# Mutations in a minibinder against the LeuA allosteric domain

The target is an Actinomycetota protein containing the allosteric (dimerisation) domain of 2-isopropylmalate synthase, LeuA.

Target sequence: MFERPAIISIEESAAEDHTRVAITLSWHDERYRGEAVGLSDPALRPRLVGEATLRAVEQVAHNRIRLRLGAVATTDLGPSQVAMAQVELDGDNGPFVGSALLKDRDASAATVRAVLDAINRRLEQVL

Starting binder sequence: SEEEEKPKKLLRIAIRVFYEKKGIKLSEKEIDEKMKSDEAKEILKQLIEEYKKGNEPVSSDANRKIKAFVNQ

Folding the sequences together gives this model.
Amino acid sequence: MFERPAIISIEESAAEDHTRVAITLSWHDERYRGEAVGLSDPALRPRLVGEATLRAVEQVAHNRIRLRLGAVATTDLGPSQVAMAQVELDGDNGPFVGSALLKDRDASAATVRAVLDAINRRLEQVL
Amino acid sequence: SEEEEKPKKLLRIAIRVFYEKKGIKLSEKEIDEKMKSDEAKEILKQLIEEYKKGNEPVSSDANRKIKAFVNQ
């Protein structure tokens, strides 16, 4: 079974004119950080989380892959909420889709897990 | 235009924020000088293209390029 990068931290800060998100992942006892900045708009928060996650994954892969975020969303699925992410990888047929259930209504953590879910099989091929 | 204003504002903010993380507070004039570089202009072009596609000024490639630009 392929070992997957683990979430160490999700840091979110909002200033008057911008929002910053930083994601730290762990892989083989090393830590890898990705960041994203956007204009202040609460609707952008899920996309910033997804962007920062991809930047962290690219660090895990030592920039051997180039990833783009297509979309992120949260939706109801029966009694549950599900985060979904669409990710594109340069040089591969895509897009790749991943999902994760929200746990304790934590949309940010679920978004990170959905992004990782979208690319985990392709990441296995690179790591 | 608005299609250029938002991407430009984002790039200015991103430059400021990344330098502040390094302990360097840029003046508006210093940010203006950074914005004149060929690399910054290319990043801005990418941000504008993404905005025209309906994406707010945040793109998969632009954040990586901004970080690399700042760390020069």

All structures and binding effects described here are predicted by computation, and none has been measured experimentally.

(1) K21E+E56L+S60D is predicted to weaken binding. In the starting binder, K21 forms a salt bridge with target E35, E56 rests on target L44, and S60 hydrogen-bonds to target R55. The variant cannot be placed reliably on the target. Its new carboxylates may be repelled by target E35 and E51, but no single mutation can be blamed.

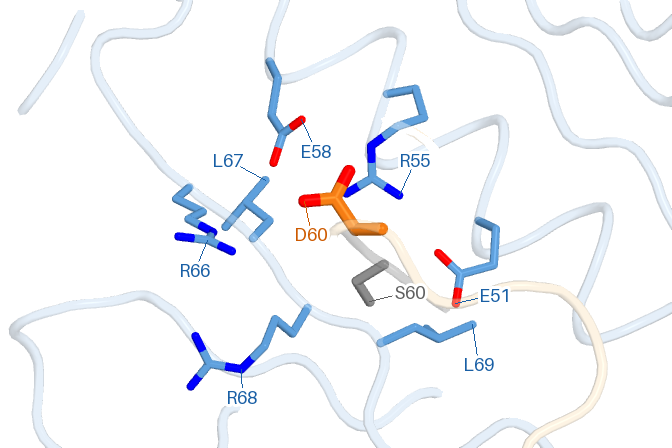
S60D near target E51, R55 and R68, with the old side chain in gray, the new one in orange and target residues in blue. The close-ups each come from a single predicted structure, whose polar contacts are dashed; only those that persist from model to model count as bonds in the text.

(2) With I13K+F18N+K21H, the modelled interface deteriorates. Binder I13, in helix 1, originally lies against target D17 and H18, while F18 grazes target E35. No dependable binding geometry emerges for the variant. Losing two hydrophobic side chains and the K21 salt bridge plausibly costs more than a lysine near target D17 can repay.

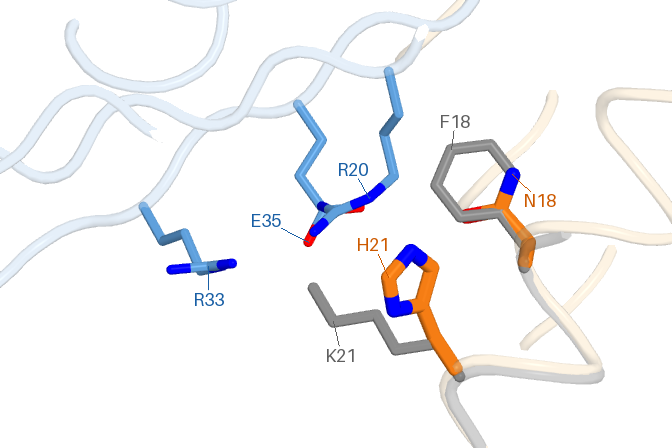
K21H+F18N superimposed on the incumbent's pose, with target R20, R33 and E35.

(3) K21Q+S60D+R64Q is predicted to diminish binding. The neutral glutamines cannot keep the salt bridges from binder K21 to target E35 and from binder R64 to target E58, and position 60 again becomes acidic. The variant's placement is uncertain, so a poorer charge match is only a possible explanation.

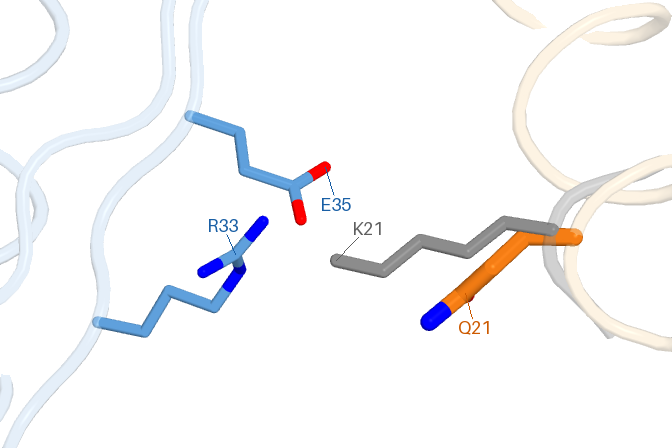
K21Q overlaid on the incumbent's pose, beside target R33 and E35.

(4) The modelled interaction gets weaker with L10T+F18R. Binder L10 normally covers V37 and G38 on a target strand, a surface that the smaller, more polar threonine probably fits less well. Arginine could in principle pair with target E35, but the prediction settles on no clear arrangement.

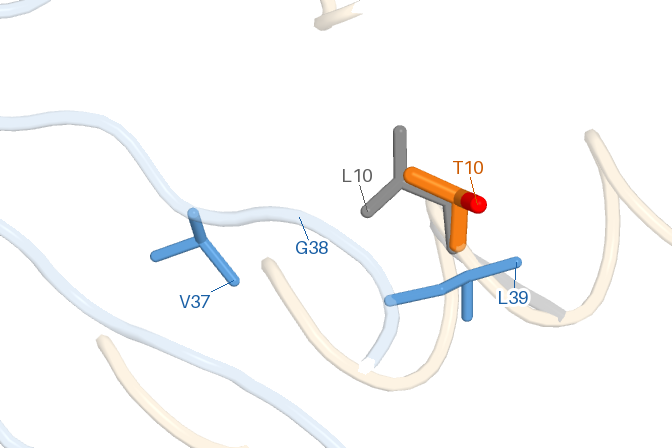
L10T superimposed on the incumbent's pose, with target V37, G38 and L39.

(5) N55Q+R64D is predicted to be harmful. Binder N55 only brushes target R47, whereas R64 pairs with target E58 and lies along target R66. Reversing that charge may turn attraction to E58 into repulsion, although the variant's own contacts are too uncertain to read.

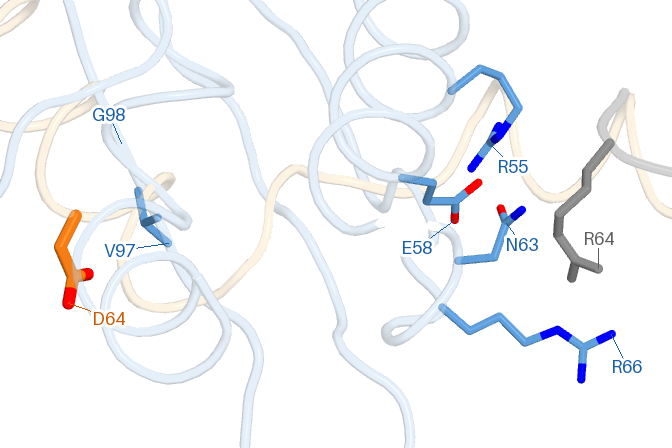
R64D laid onto the incumbent's pose, near target R55, E58 and R66.

(6) Under E56S+S59R+K65A the modelled interface deteriorates, and the starting design remains the incumbent. Serine offers target L44 less surface than binder E56 does, and arginine adds bulk where S59 just reaches target E51. Binder K65 has no lasting contact to lose. Without a trustworthy model of the complex, the cause stays open.

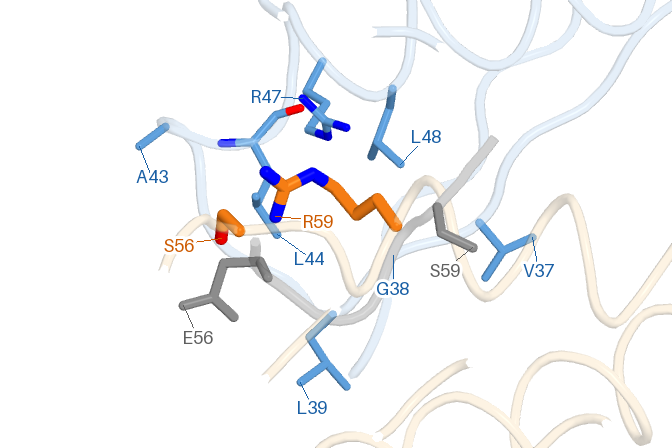
S59R+E56S overlaid on the incumbent's pose, with target V37, L39, L44, R47 and L48.

(7) E56Q+P57Y is predicted to strengthen binding greatly, and the variant becomes the incumbent. Binder Q56 keeps the contact with target L44 and also meets target L39, forming a hydrogen bond between their backbones. Where proline made no stable contact, Y57 hydrogen-bonds to target R47 and lies against target R47 and E51. In helix 1, binder E20 gains a salt bridge to target R20 as binder R16 loses its bridge to target D17. Better anchoring of the loop probably explains the gain, but the two mutations cannot be separated.

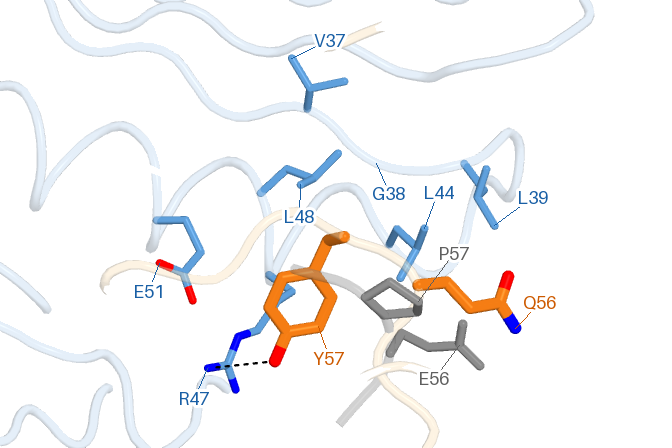
E56Q+P57Y with target L39, L44, R47 and E51.

(8) Y57L+R64I makes the modelled interaction much weaker. Leucine lacks the ring and hydroxyl with which binder Y57 engages target R47, and it only skims target G38 and L44. Binder I64 still touches target R66 but cannot pair with target E58. The binder also shifts, and several helix 1 contacts revert to their starting pattern. Removing two polar anchors together is the likely cause.

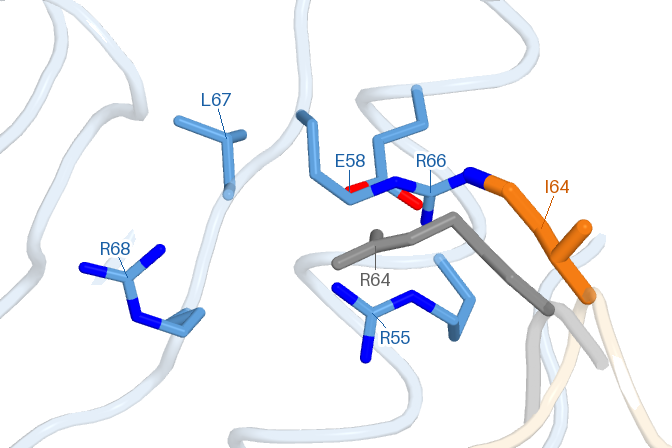
R64I among target R55, E58, R66, L67 and R68.

(9) S60A+N63H is predicted to boost binding, and both mutations are carried forward. Binder S60 had hydrogen-bonded to target E51, R55 and the L67 backbone, all of which alanine touches only lightly. Binder H63 leans on target R55, as asparagine did. These contacts do not explain the gain, though alanine's preference for helices may help helix 4.

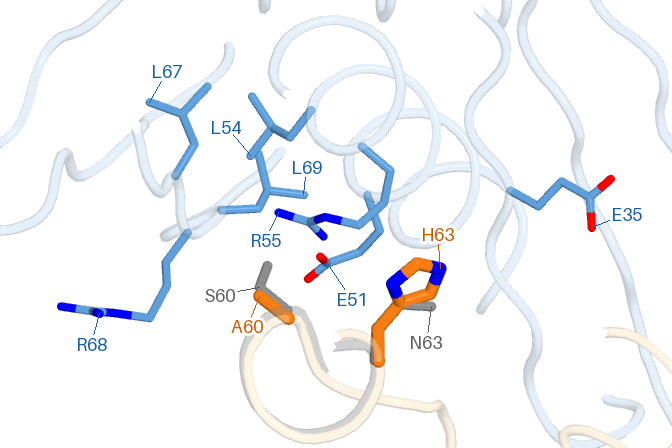
S60A+N63H with target E35, E51, R55, L67 and R68.

(10) The modelled interface deteriorates sharply with L10V+H63Q. Binder L10 spans target V37, G38 and L39, but the shorter valine reaches only L39. Binder Q63 exchanges histidine's packing against target R55 for a hydrogen bond to the backbone of target E35. The salt bridge from binder E20 disappears, while K21 regains its bridge to target E35. Reduced packing at either mutated site could account for the decline.

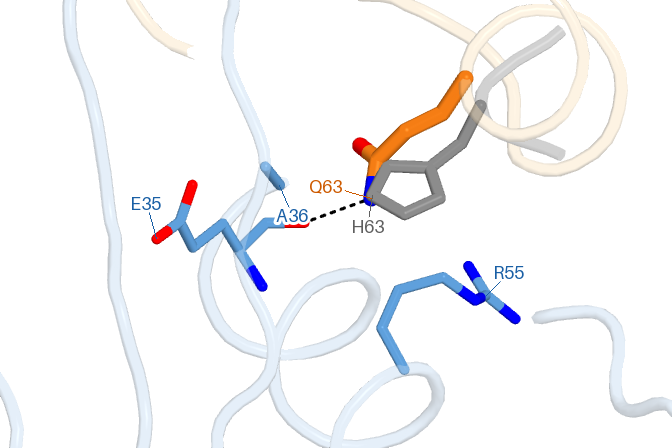
H63Q beside target E35, A36 and R55.

(11) With P7A+K21G+Y51M the modelled interface improves, giving a new incumbent. Binder M51 settles against target L39, which tyrosine scarcely reached, and a flexible, nonpolar side chain plausibly suits that leucine. Neither A7 nor G21 holds a target contact, though both may act indirectly. Elsewhere, binder V58 takes up contact with target V37 as L10 and V17 lose it, binder H63 bonds to the backbone of target E35, and the binder's E20 salt bridge is lost.

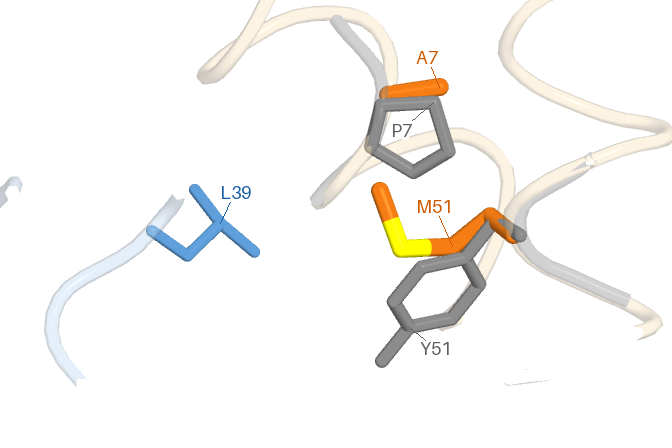
Y51M+P7A with target L39.

(12) E28D+N71D is predicted to be harmless but of no benefit, so the incumbent stands. These binder positions, in helices 2 and 4, make no persistent contact with the target before or after mutation, which probably explains their tolerance.

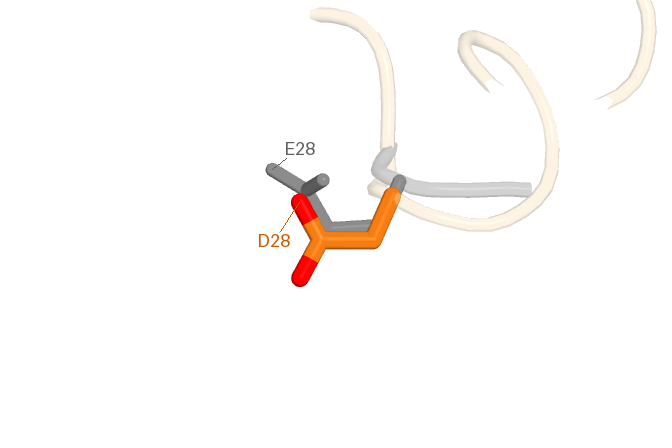
E28D, with no target residue near enough to be drawn.

(13) F18Y+A60E is predicted to diminish binding severely. Binder Y18 largely loses phenylalanine's contact with target E35. Binder E60 gains a salt bridge to target R68 but sits close to the like charge of target E51, and binder H63 and R64 both lose hydrogen bonds to the target backbone. Together with the S60D variants, this suggests that position 60 accommodates acids poorly, although none is tested alone.

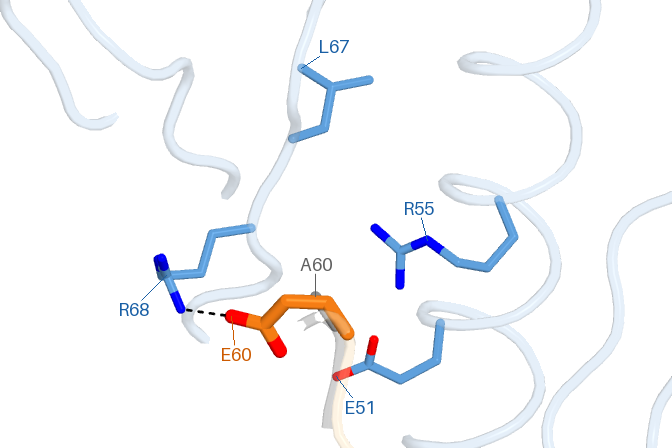
A60E among target E51, R55, L67 and R68.

(14) R64Y+V70I leaves the modelled interaction essentially unchanged and is not adopted. Binder Y64 replaces the salt bridge to target E58 with a hydrogen bond, and lies along target R55 and R66 without arginine's charge repulsion. This may offset the loss of hydrogen bonds to the backbone of target L67 and E35. Binder position 70 stays out of the interface.

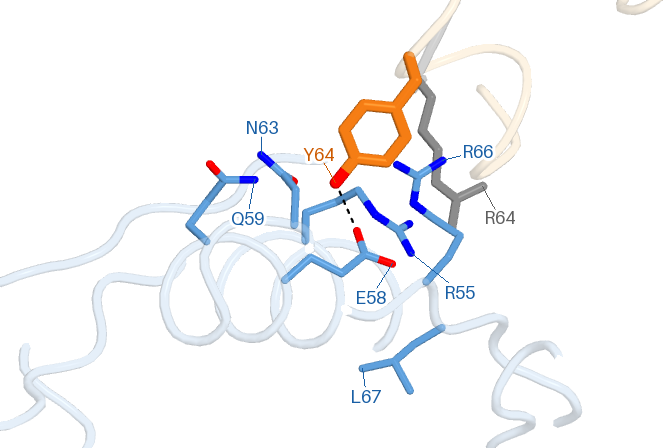
R64Y with target R55, E58, R66 and L67.

(15) D61E+K67R has little predicted effect on binding, and the incumbent is retained. Binder R67 forms a salt bridge with target E35, where lysine merely grazed target Q59, but binder H63 loses its hydrogen bond to the E35 backbone. The two changes may cancel. Neither acid at position 61 engages the target steadily.

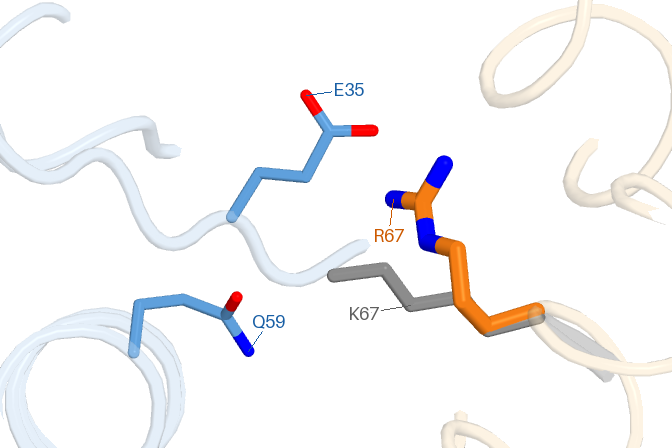
K67R near target E35 and Q59.

(16) K6S+K9Y+V17S is predicted to weaken binding. Binder S6 still touches target L39, Y9 trades contact with L39 for a hydrogen bond to target H18, and S17 bonds to target E35. However, target D17 loses its contact with binder I13 and its salt bridge with R16, and binder V58 no longer packs against target V37. The new hydrogen bonds apparently fail to cover these losses.

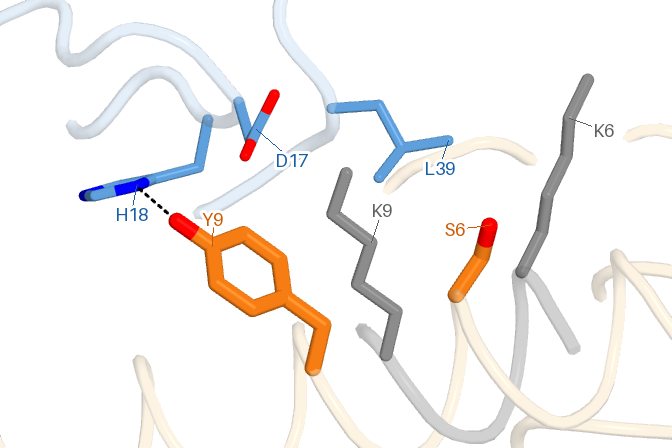
K9Y+K6S with target D17, H18 and L39.

The best design is variant 11, which carries P7A+K21G+Y51M+E56Q+P57Y+S60A+N63H. Its interface is modelled with confidence, and it is predicted to bind far better than the starting design.

Final binder sequence: SEEEEKAKKLLRIAIRVFYEGKGIKLSEKEIDEKMKSDEAKEILKQLIEEMKKGNQYVSADAHRKIKAFVNQ

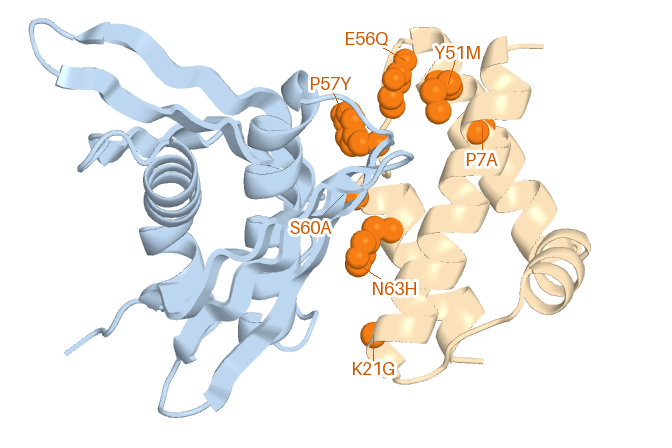
The final complex, with the target in pale blue, the binder in pale orange and side chains that differ from the start as orange spheres.

The predictions favor a binder that grips the target strand from V37 to L39 and reaches the neighboring helix. In the binder's loop, Q56 and V58 form backbone hydrogen bonds with target L39 and V37, while position 57 appears to suit an aromatic side chain that can hydrogen-bond to target R47. Nonpolar side chains with enough reach, leucine at 10 and methionine at 51, pack around target L39. Binder K9, I13 and R16 engage target D17, and F18 rests on target E35.

In binder helix 4, the predictions favor a small, neutral residue at 60, histidine at 63 against target R55, and a long side chain at 64 that can bond to target E58, whether arginine or tyrosine. They disfavor acids at 60, shorter side chains at 10, and loss of the polar contacts at 57 and 64. Extra salt bridges or hydrogen bonds bring no predicted benefit in several variants where existing contacts give way. Because every variant combines mutations, these preferences at individual positions remain inferences.